# Editing an antibody Fv against the JetD C-terminal domain-containing protein

The target is the Wadjet protein JetD C-terminal domain-containing protein from a Gammaproteobacteria bacterium.

Target sequence: MIKLTYWGDIDADGFFILNEVRKYAPAITSFMMDRAVLELYQSPMVMENHTLALKELTLLTEQEYELYKSLNTGLFSGNRLEQEKIPLQYVQTQLRQWICETQ

Starting binder, numbered sequentially along each chain: VH: EVQLVESGGGLVQPGRSLRLSCAASGFTLSSYAIHWVRQAPGKGLEWVSGIYAGGGLTDYADSVKGRFTISRDNAKNSLYLQMNSLRAEDTALYYCAKTDVGSSRKFELKYYWGQGTLVTVSS VL: DIQMTQSPSSLSASVGDRVTITCRASQSIGDYLNWFQHKPGKAPKLLIYGASNLASGVPSRFSGSGSGTDFTLTISSLQPEDFATYYCQQFPPNRPWTFGQGTKLEIK

Predicted complex (target, then binder):
């Protein structure tokens, strides 16, 4: 069985895209779009202008939605973490762990 | 129940140091951004410093940068403000404050404040 | 840094009056604006978040409006417990937090 995972920027648009993809691929998981990544890589986060209004995003998991909701509260040093700002070695480690967990 | 309790305020001479504490209960301090906010007598609210969730990234108002240091002790679930080279204009009631969101999927912004600790800087 | 300017600095009103307080940001902050009520000897209390959302447990006589640079707090029918100082606060995206200088609301 092929396992699919989605990796986007950690921001409101990234979570919106994940929700939309789940309409077509309901079993897709998110990859490195979690609180642990933000806690490690806050320094390169940026702040984009958003409204505080949240979209429903009913296809997000509880943990994904909590992070989405948290992005604009000042909990972290910004509201957007770009994928390219995460060190490659960290990405490789996480990917190896994901491969092990899905076999 | 979320509670924040400040302590360590007092009367101190200019040029001296003081350390404020904020004891947190009902939540894990390192999981949230926590801030110091002060109010000088007859003045409005002024943000002083903050420490962000997780990795301990910090930020300071220009008026205190280089003199004040925010820190936390996760084992004691406590936040600190080390105030060095105190000046008369640092005289204020100092609050610690926490932001949070509600538990529902609907966005709800919440603030939690302590009752404050008074610092008086005077010769 | 963003500057927050409140108007008026003080206001006298009677119970039952409609009260309006304004806040202007030095540059656009979208809807990242809170209103706080502060009474002597108490911690600040959040009234309105994100320009127009009523905080939990706050009476419906409080309302907020505006976006960008100009914001308004309205109390539709003033009650005795509403005599306090009111602050607007810009919060994320700008760090540090920035407060307006306050508007003191007194009994006429």

All structures and binding effects here are computed, and only experiments could confirm them.

## Heavy Val101 to Ile and Leu109 to Phe; light Tyr32 to Arg

Given these edits, the binder will likely bind the target better. In CDR-H3, the longer Ile101 keeps valine's contacts with target Lys69 and Thr73, reaches Ser70 and adds a backbone hydrogen bond to Lys69. Heavy Phe109 meets target Thr73, as leucine did. In CDR-L1, Arg32 retains the hydrogen bond to the target His50 backbone but gives up tyrosine's bond to Asn72 and some packing. No edit can be credited alone, and all three enter the template, the best design so far.

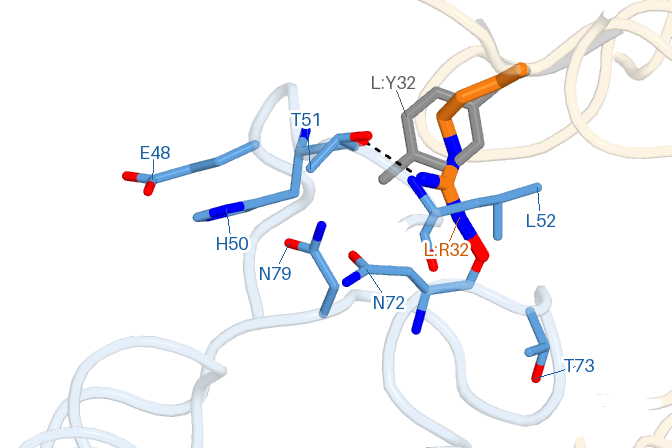
Light Tyr32 to Arg near target His50, Leu52 and Asn72, with the old side chain gray, the new one orange and target residues blue. The close-ups each come from a single predicted structure, whose polar contacts are dashed; the text counts only contacts that most of the models share.

## Heavy Gly54 to Tyr; light Pro92 to Asn, Pro93 to Arg and Asn94 to Pro

Adding these edits should make binding much tighter. In CDR-H2, where glycine offered almost no contact, Tyr54 lies against target Arg35, Leu38, Glu39 and Phe76, plausibly covering their nonpolar portions. In CDR-L3, Arg93 keeps contact with target Met47 and hydrogen-bonds to the backbones of Met45 and Ser77, which proline cannot do. Light Asn92 moves from target Gly74 to Met47, while light Pro94 makes no lasting contact. Heavy Ser30 and Ser31 gain hydrogen bonds to target Arg35. This candidate becomes the template.

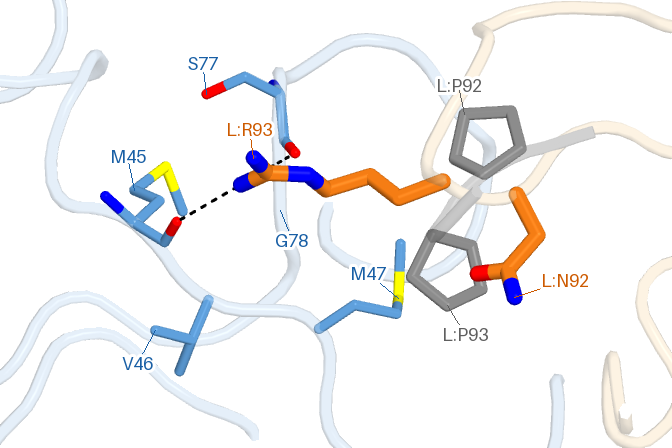
Light Pro93 to Arg and Pro92 to Asn near target Met45, Met47 and Ser77, with the old binder overlaid on the new pose.

## Heavy Tyr52 to Leu, Arg105 to Tyr and Phe107 to Trp

With these edits, the binder appears in the prediction to bind far less tightly. In CDR-H3, Arg105 bonded to the backbones of target Glu56, Leu57 and Leu60 and formed a salt bridge with Glu62. Tyrosine replaces that polar network with packing alone, a plausible cost. Heavy Trp107 loses target Thr73, while Leu52 in CDR-H2 keeps target Phe76 and Ser77 and adds Leu75. The template stands.

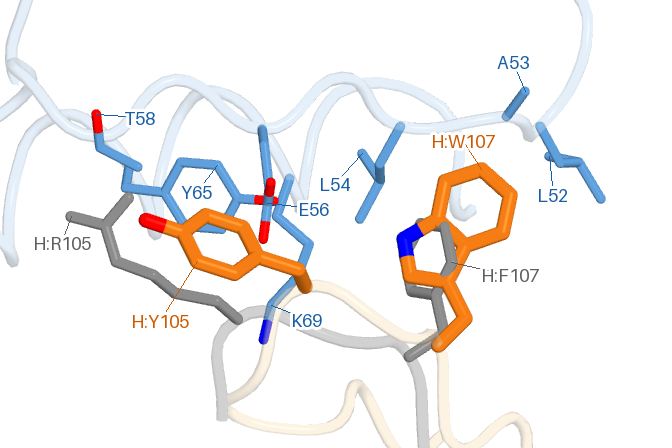
Heavy Arg105 to Tyr and Phe107 to Trp near target Leu52, Glu56, Tyr65 and Lys69.

## Heavy Ser31 to Gly, Ile101 to Tyr and Arg105 to Tyr; light Gly50 to Ile

This candidate is predicted to underperform the template in binding. Heavy Tyr105 again forfeits arginine's polar bonds, and Gly31 in CDR-H1 has no hydroxyl to offer target Arg35. Heavy Tyr101 trades packing against target Lys69 and Ser70 for Leu75. Light-chain gains, including CDR-L2 Ile50 against target Leu52, apparently cannot compensate, so the edits are dropped.

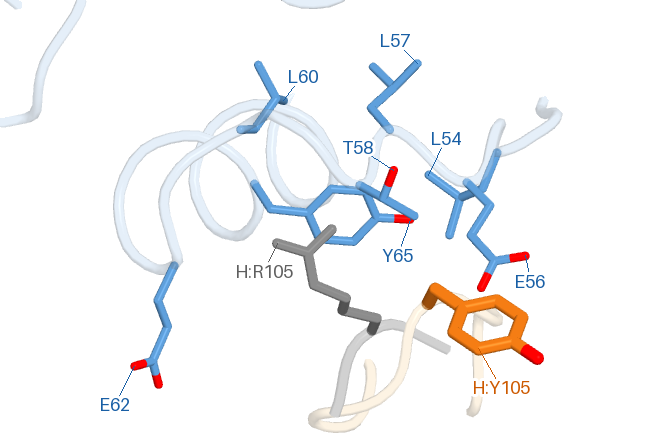
Heavy Arg105 to Tyr near target Glu56, Leu57, Glu62 and Tyr65.

## Heavy Ser103 to Gln; light Phe91 to His and Arg93 to Val

Once these edits are introduced, the modelled interaction weakens sharply. Light Val93 still touches target Met47 but cannot bond to the Met45 and Ser77 backbones. Nearby, light His91 exchanges packing with target Leu52 and Thr73 for a bond to the Asn72 backbone. Heavy position 103 only grazes target Lys69 either way. The CDR-L3 losses seem the likelier cause, and the template stays.

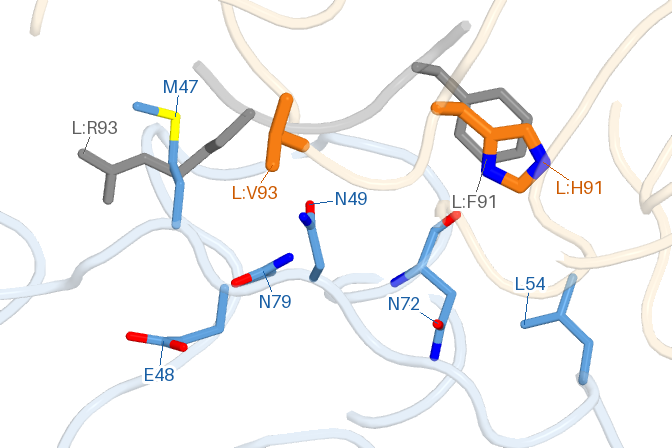
Light Arg93 to Val and Phe91 to His near target Met47 and Asn72, with the old binder overlaid on the new pose.

## Heavy Tyr54 to Gly, Leu57 to Asn and Ile101 to Val; light Arg93 to Pro

If the binder receives these edits, it will likely bind much worse. Three restore starting residues, removing heavy Tyr54's broad contact, heavy Ile101's reach to target Ser70 and light Arg93's hydrogen bonds. In CDR-H2, Asn57 also loses leucine's packing against target Gln42 and Ser43. These losses probably add up, and none is carried forward.

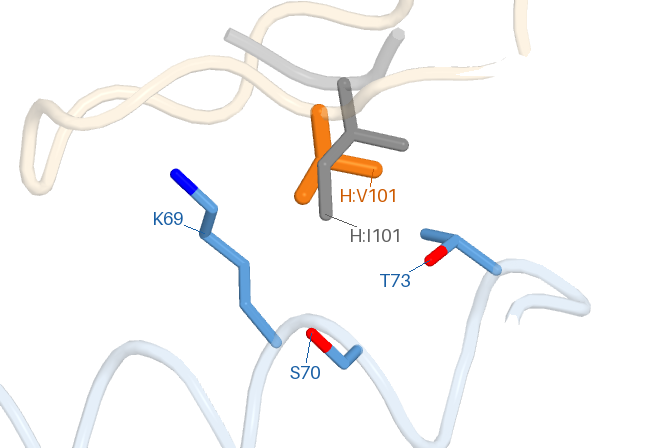
Heavy Ile101 to Val near target Lys69, Ser70 and Thr73.

## Heavy Ala53 to Leu, Leu57 to Gly and Ile101 to Val; light Arg93 to Val

Adding this set should make binding far weaker. The pose shifts, and heavy Leu53 loses alanine's backbone-to-backbone bond with target Leu75, suggesting that this CDR-H2 position has little spare room. Heavy Gly57 leaves target Gln42 and Ser43, heavy Val101 loses target Ser70, and light Val93 lacks arginine's bonds. The template is kept.

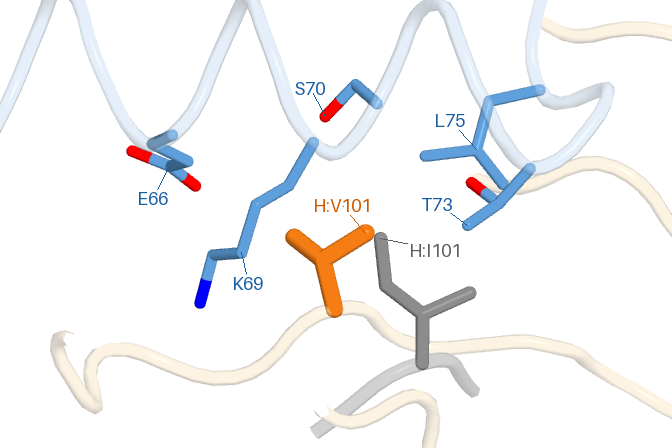
Heavy Ile101 to Val near target Lys69, Ser70, Thr73 and Leu75.

## Heavy Ala33 to Arg

With this single edit, the binder appears by computation to bind far less tightly. The small CDR-H1 alanine rests against target Leu75, and a long, charged arginine probably cannot fit beside that hydrophobic residue. The candidate has no reliable pose, so the explanation is tentative. Alanine stays.

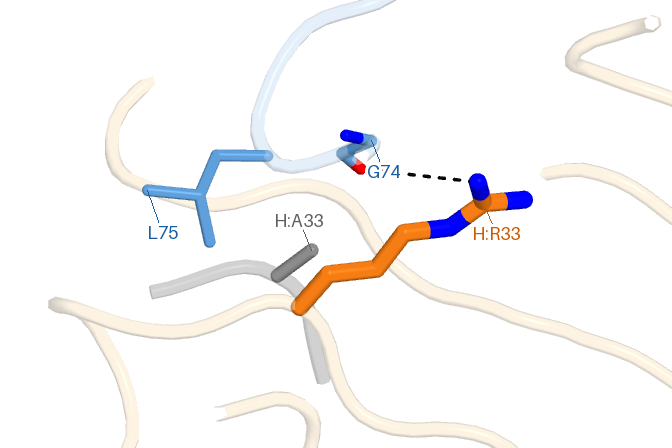
Heavy Ala33 to Arg near target Gly74 and Leu75.

## Heavy Gly55 to Arg and Ser103 to Arg; light Asp31 to Pro

This candidate is expected to bind far below the template's level. In CDR-L1, Asp31 touched target Thr51 and Leu52 and bonded to the Leu52 backbone, while both heavy positions lay at the fringe of the interface. Proline might distort its loop, or the arginines might crowd the target, but the pose is too uncertain to tell. The template is unchanged.

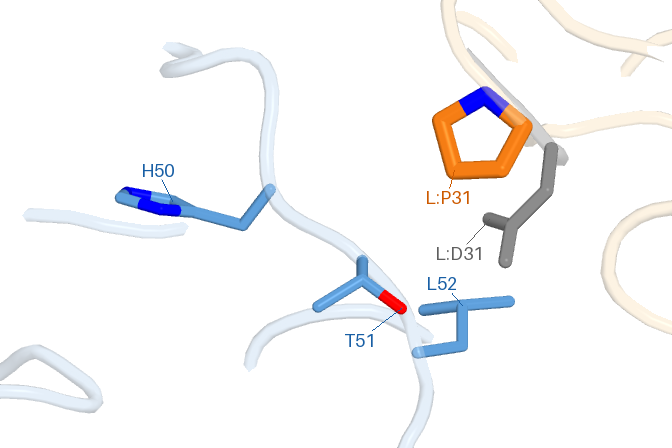
Light Asp31 to Pro near target His50, Thr51 and Leu52.

## Heavy Phe109 to Leu

Once leucine returns to this CDR-H3 position, the predicted interaction strengthens. It keeps target Thr73 and gives up Leu52, while heavy Tyr32, Thr99 and Ile101 all gain contact with target Leu75. The smaller side chain may let its neighbours settle there. The gain comes even though heavy Arg105 loses its salt bridge and its bonds to target Leu57 and Leu60. Phe109 may therefore have been a passenger in the first candidate, and Leu109 joins the template.

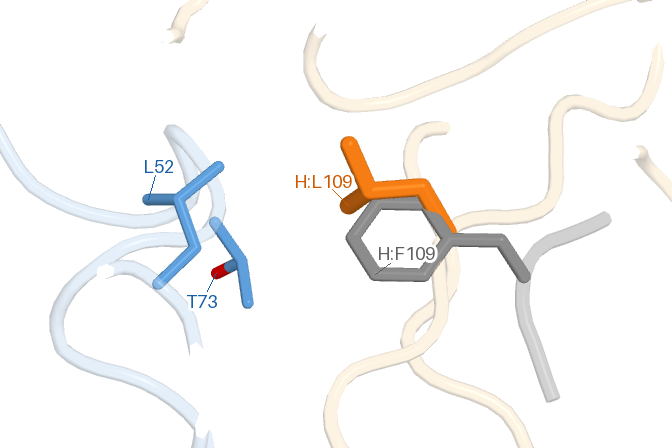
Heavy Phe109 to Leu near target Leu52 and Thr73.

## Heavy Tyr54 to Phe and Thr99 to Ser; light Phe91 to Leu and Arg93 to Gln

Given these edits, the binder will likely bind much worse. Each trims a side chain. Heavy Phe54 loses target Leu38, and Ser99 in CDR-H3 loses target Leu75. Light Leu91 moves from target Thr73 to Leu52, and light Gln93 no longer bonds to the target Met45 backbone. Even modest substitutions seem costly together, so the template stands.

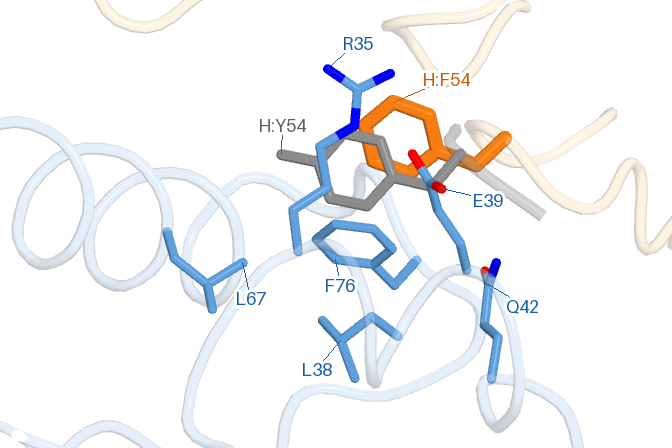
Heavy Tyr54 to Phe near target Arg35, Leu38, Glu39 and Phe76.

## Heavy Tyr52 to Glu

Adding this edit alone should make binding much weaker. Tyrosine lay against target Leu75, Phe76 and Ser77. Glutamate hydrogen-bonds to Ser77 and touches Gln42 but abandons both hydrophobic residues. New hydrogen bonds apparently cannot repay the lost packing and the cost of placing a charge here. Tyrosine is retained.

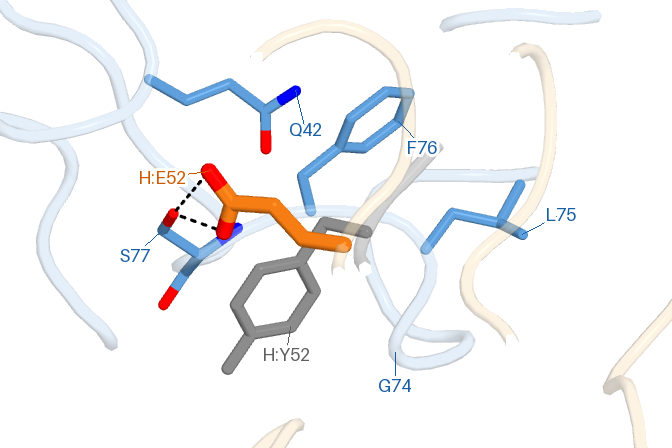
Heavy Tyr52 to Glu near target Gln42, Leu75, Phe76 and Ser77.

## Heavy Tyr32 to Ala, Gly55 to Glu and Arg105 to Lys; light Asn92 to Tyr

With these edits, the modelled binder appears to bind far less tightly. In CDR-H1, Ala32 scarcely reaches target Leu75. Heavy Lys105 preserves the charge and the contacts with target Tyr65 but loses the bond to the Glu56 backbone. Heavy Glu55 gains target Gln42 and Glu39, though it may repel the latter, and light Tyr92 gains target Met47. The cause cannot be isolated, and the edits are dropped.

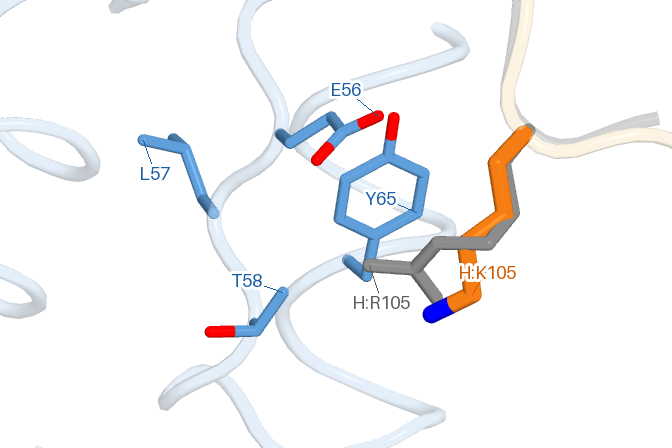
Heavy Arg105 to Lys near target Glu56, Leu57 and Tyr65.

## Heavy Tyr54 to Glu, Gly102 to Ala and Ser104 to Gly

This candidate is predicted to underperform the template by a wide margin. Heavy Glu54 loses target Arg35, Leu38 and Phe76 and brings a like charge close to Glu39. Both CDR-H3 edits preserve their backbone bonds to target Lys69, making position 54 the main suspect. The template stays.

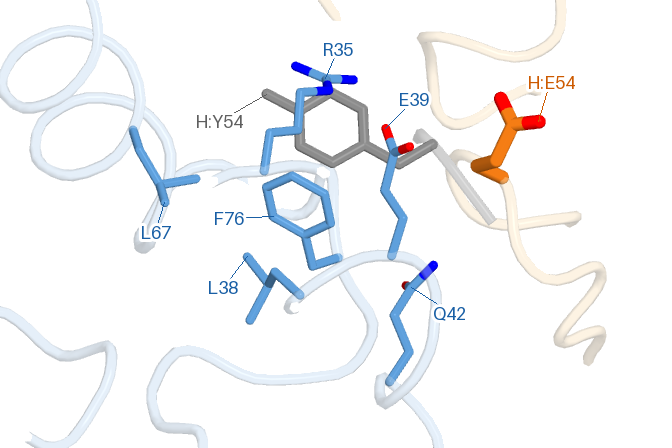
Heavy Tyr54 to Glu near target Arg35, Leu38, Glu39 and Phe76.

## Heavy Ile101 to Glu, Ser103 to Trp and Lys106 to Val

Once these CDR-H3 edits are made, the computed interaction weakens greatly. Heavy Glu101 gains a hydrogen bond to target Ser70, but loses Leu75 and the backbone bond to Lys69, and approaches the negative Glu66. Heavy positions 103 and 106 make little contact before or after, so the misplaced charge is the likeliest explanation. Nothing carries forward.

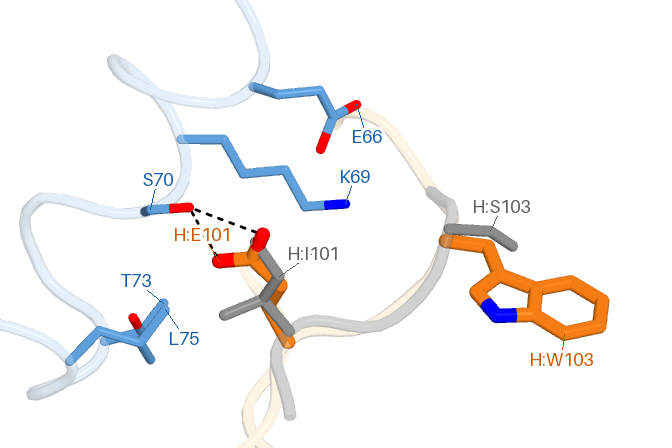
Heavy Ile101 to Glu and Ser103 to Trp near target Glu66, Lys69, Ser70 and Leu75.

## Heavy Tyr52 to Leu, Leu57 to Asp and Phe107 to Gly; light Phe91 to Met

If given these edits, the binder will likely bind far worse. Heavy Gly107 gives up the ring that met target Leu52, Leu54, Asn72 and Thr73. Heavy Leu52 loses target Leu75, and heavy Asp57 leaves target Gln42 and Ser43, while light Met91 keeps target Thr73. Lost packing in both heavy loops probably explains the drop, and the template is kept.

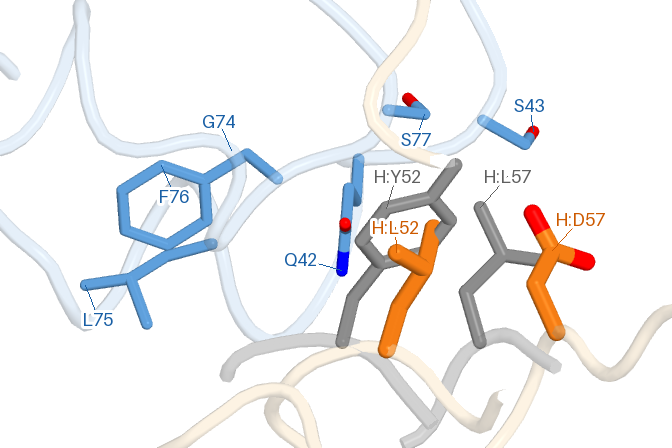
Heavy Tyr52 to Leu and Leu57 to Asp near target Gln42, Ser43, Leu75 and Phe76.

## Heavy Ser30 to Gly and Leu109 to Tyr; light Asp31 to Glu and Arg93 to Lys

Adding these edits should make binding weaker. Heavy Gly30 loses the hydrogen bond to target Arg35. Heavy Tyr109 bonds to the target Thr73 backbone, but heavy Thr99 and Ile101 lose target Leu75, again suggesting that a ring at 109 hinders its neighbours. Light Glu31 keeps target Leu52, and light Lys93 preserves arginine's contacts while adding target Ser77. The template stands.

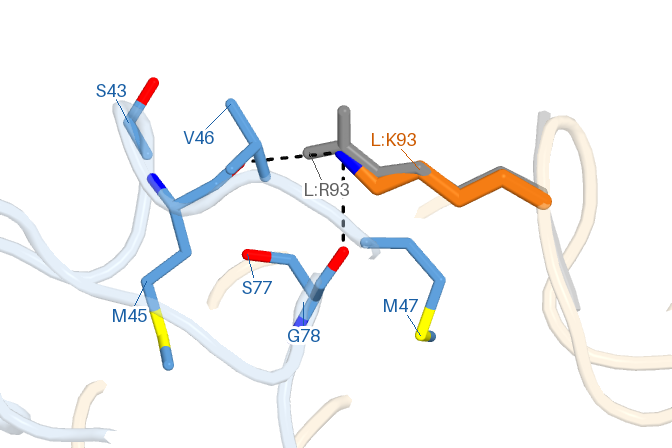
Light Arg93 to Lys near target Met45, Met47 and Ser77.

## The resulting design

The best design is the template left by heavy Phe109 to Leu. It differs from the start by heavy Gly54 to Tyr and Val101 to Ile, and light Tyr32 to Arg, Pro92 to Asn, Pro93 to Arg and Asn94 to Pro. It is predicted to bind far better than the start, with a confidently modelled interface.

Final sequence: VH: EVQLVESGGGLVQPGRSLRLSCAASGFTLSSYAIHWVRQAPGKGLEWVSGIYAYGGLTDYADSVKGRFTISRDNAKNSLYLQMNSLRAEDTALYYCAKTDIGSSRKFELKYYWGQGTLVTVSS VL: DIQMTQSPSSLSASVGDRVTITCRASQSIGDRLNWFQHKPGKAPKLLIYGASNLASGVPSRFSGSGSGTDFTLTISSLQPEDFATYYCQQFNRPRPWTFGQGTKLEIK

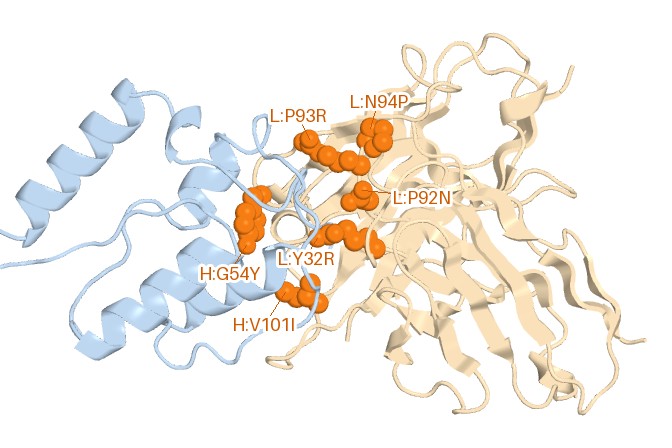
The final complex, with the target pale blue, the binder pale orange and side chains that differ from the start as orange spheres.

## What this target wants from a binder

The predictions favor close, largely nonpolar packing around target Leu75 and Phe76. Single edits give the firmest evidence: small alanine over arginine at heavy 33, tyrosine over glutamate at heavy 52, and leucine over phenylalanine at heavy 109. Heavy Tyr32, Ala53, Thr99 and Ile101 also surround target Leu75.

Grouped edits suggest, less firmly, keeping heavy Tyr54 against the target helix bearing Arg35 and Leu38, heavy Leu57 beside target Gln42, and heavy Phe107 against target Leu52 and Leu54. Around this packing, the predictions favor hydrogen-bonding side chains: heavy Ser30 and Ser31 for target Arg35, and long, positive residues at heavy 105 and light 32 and 93 to reach the target backbone. The CDR-H3 backbone holds target Lys69.

They disfavor acidic residues near target Glu39 and Glu66, extra bulk at heavy 33, 53 and 109, and giving up hydrophobic contact to gain a hydrogen bond.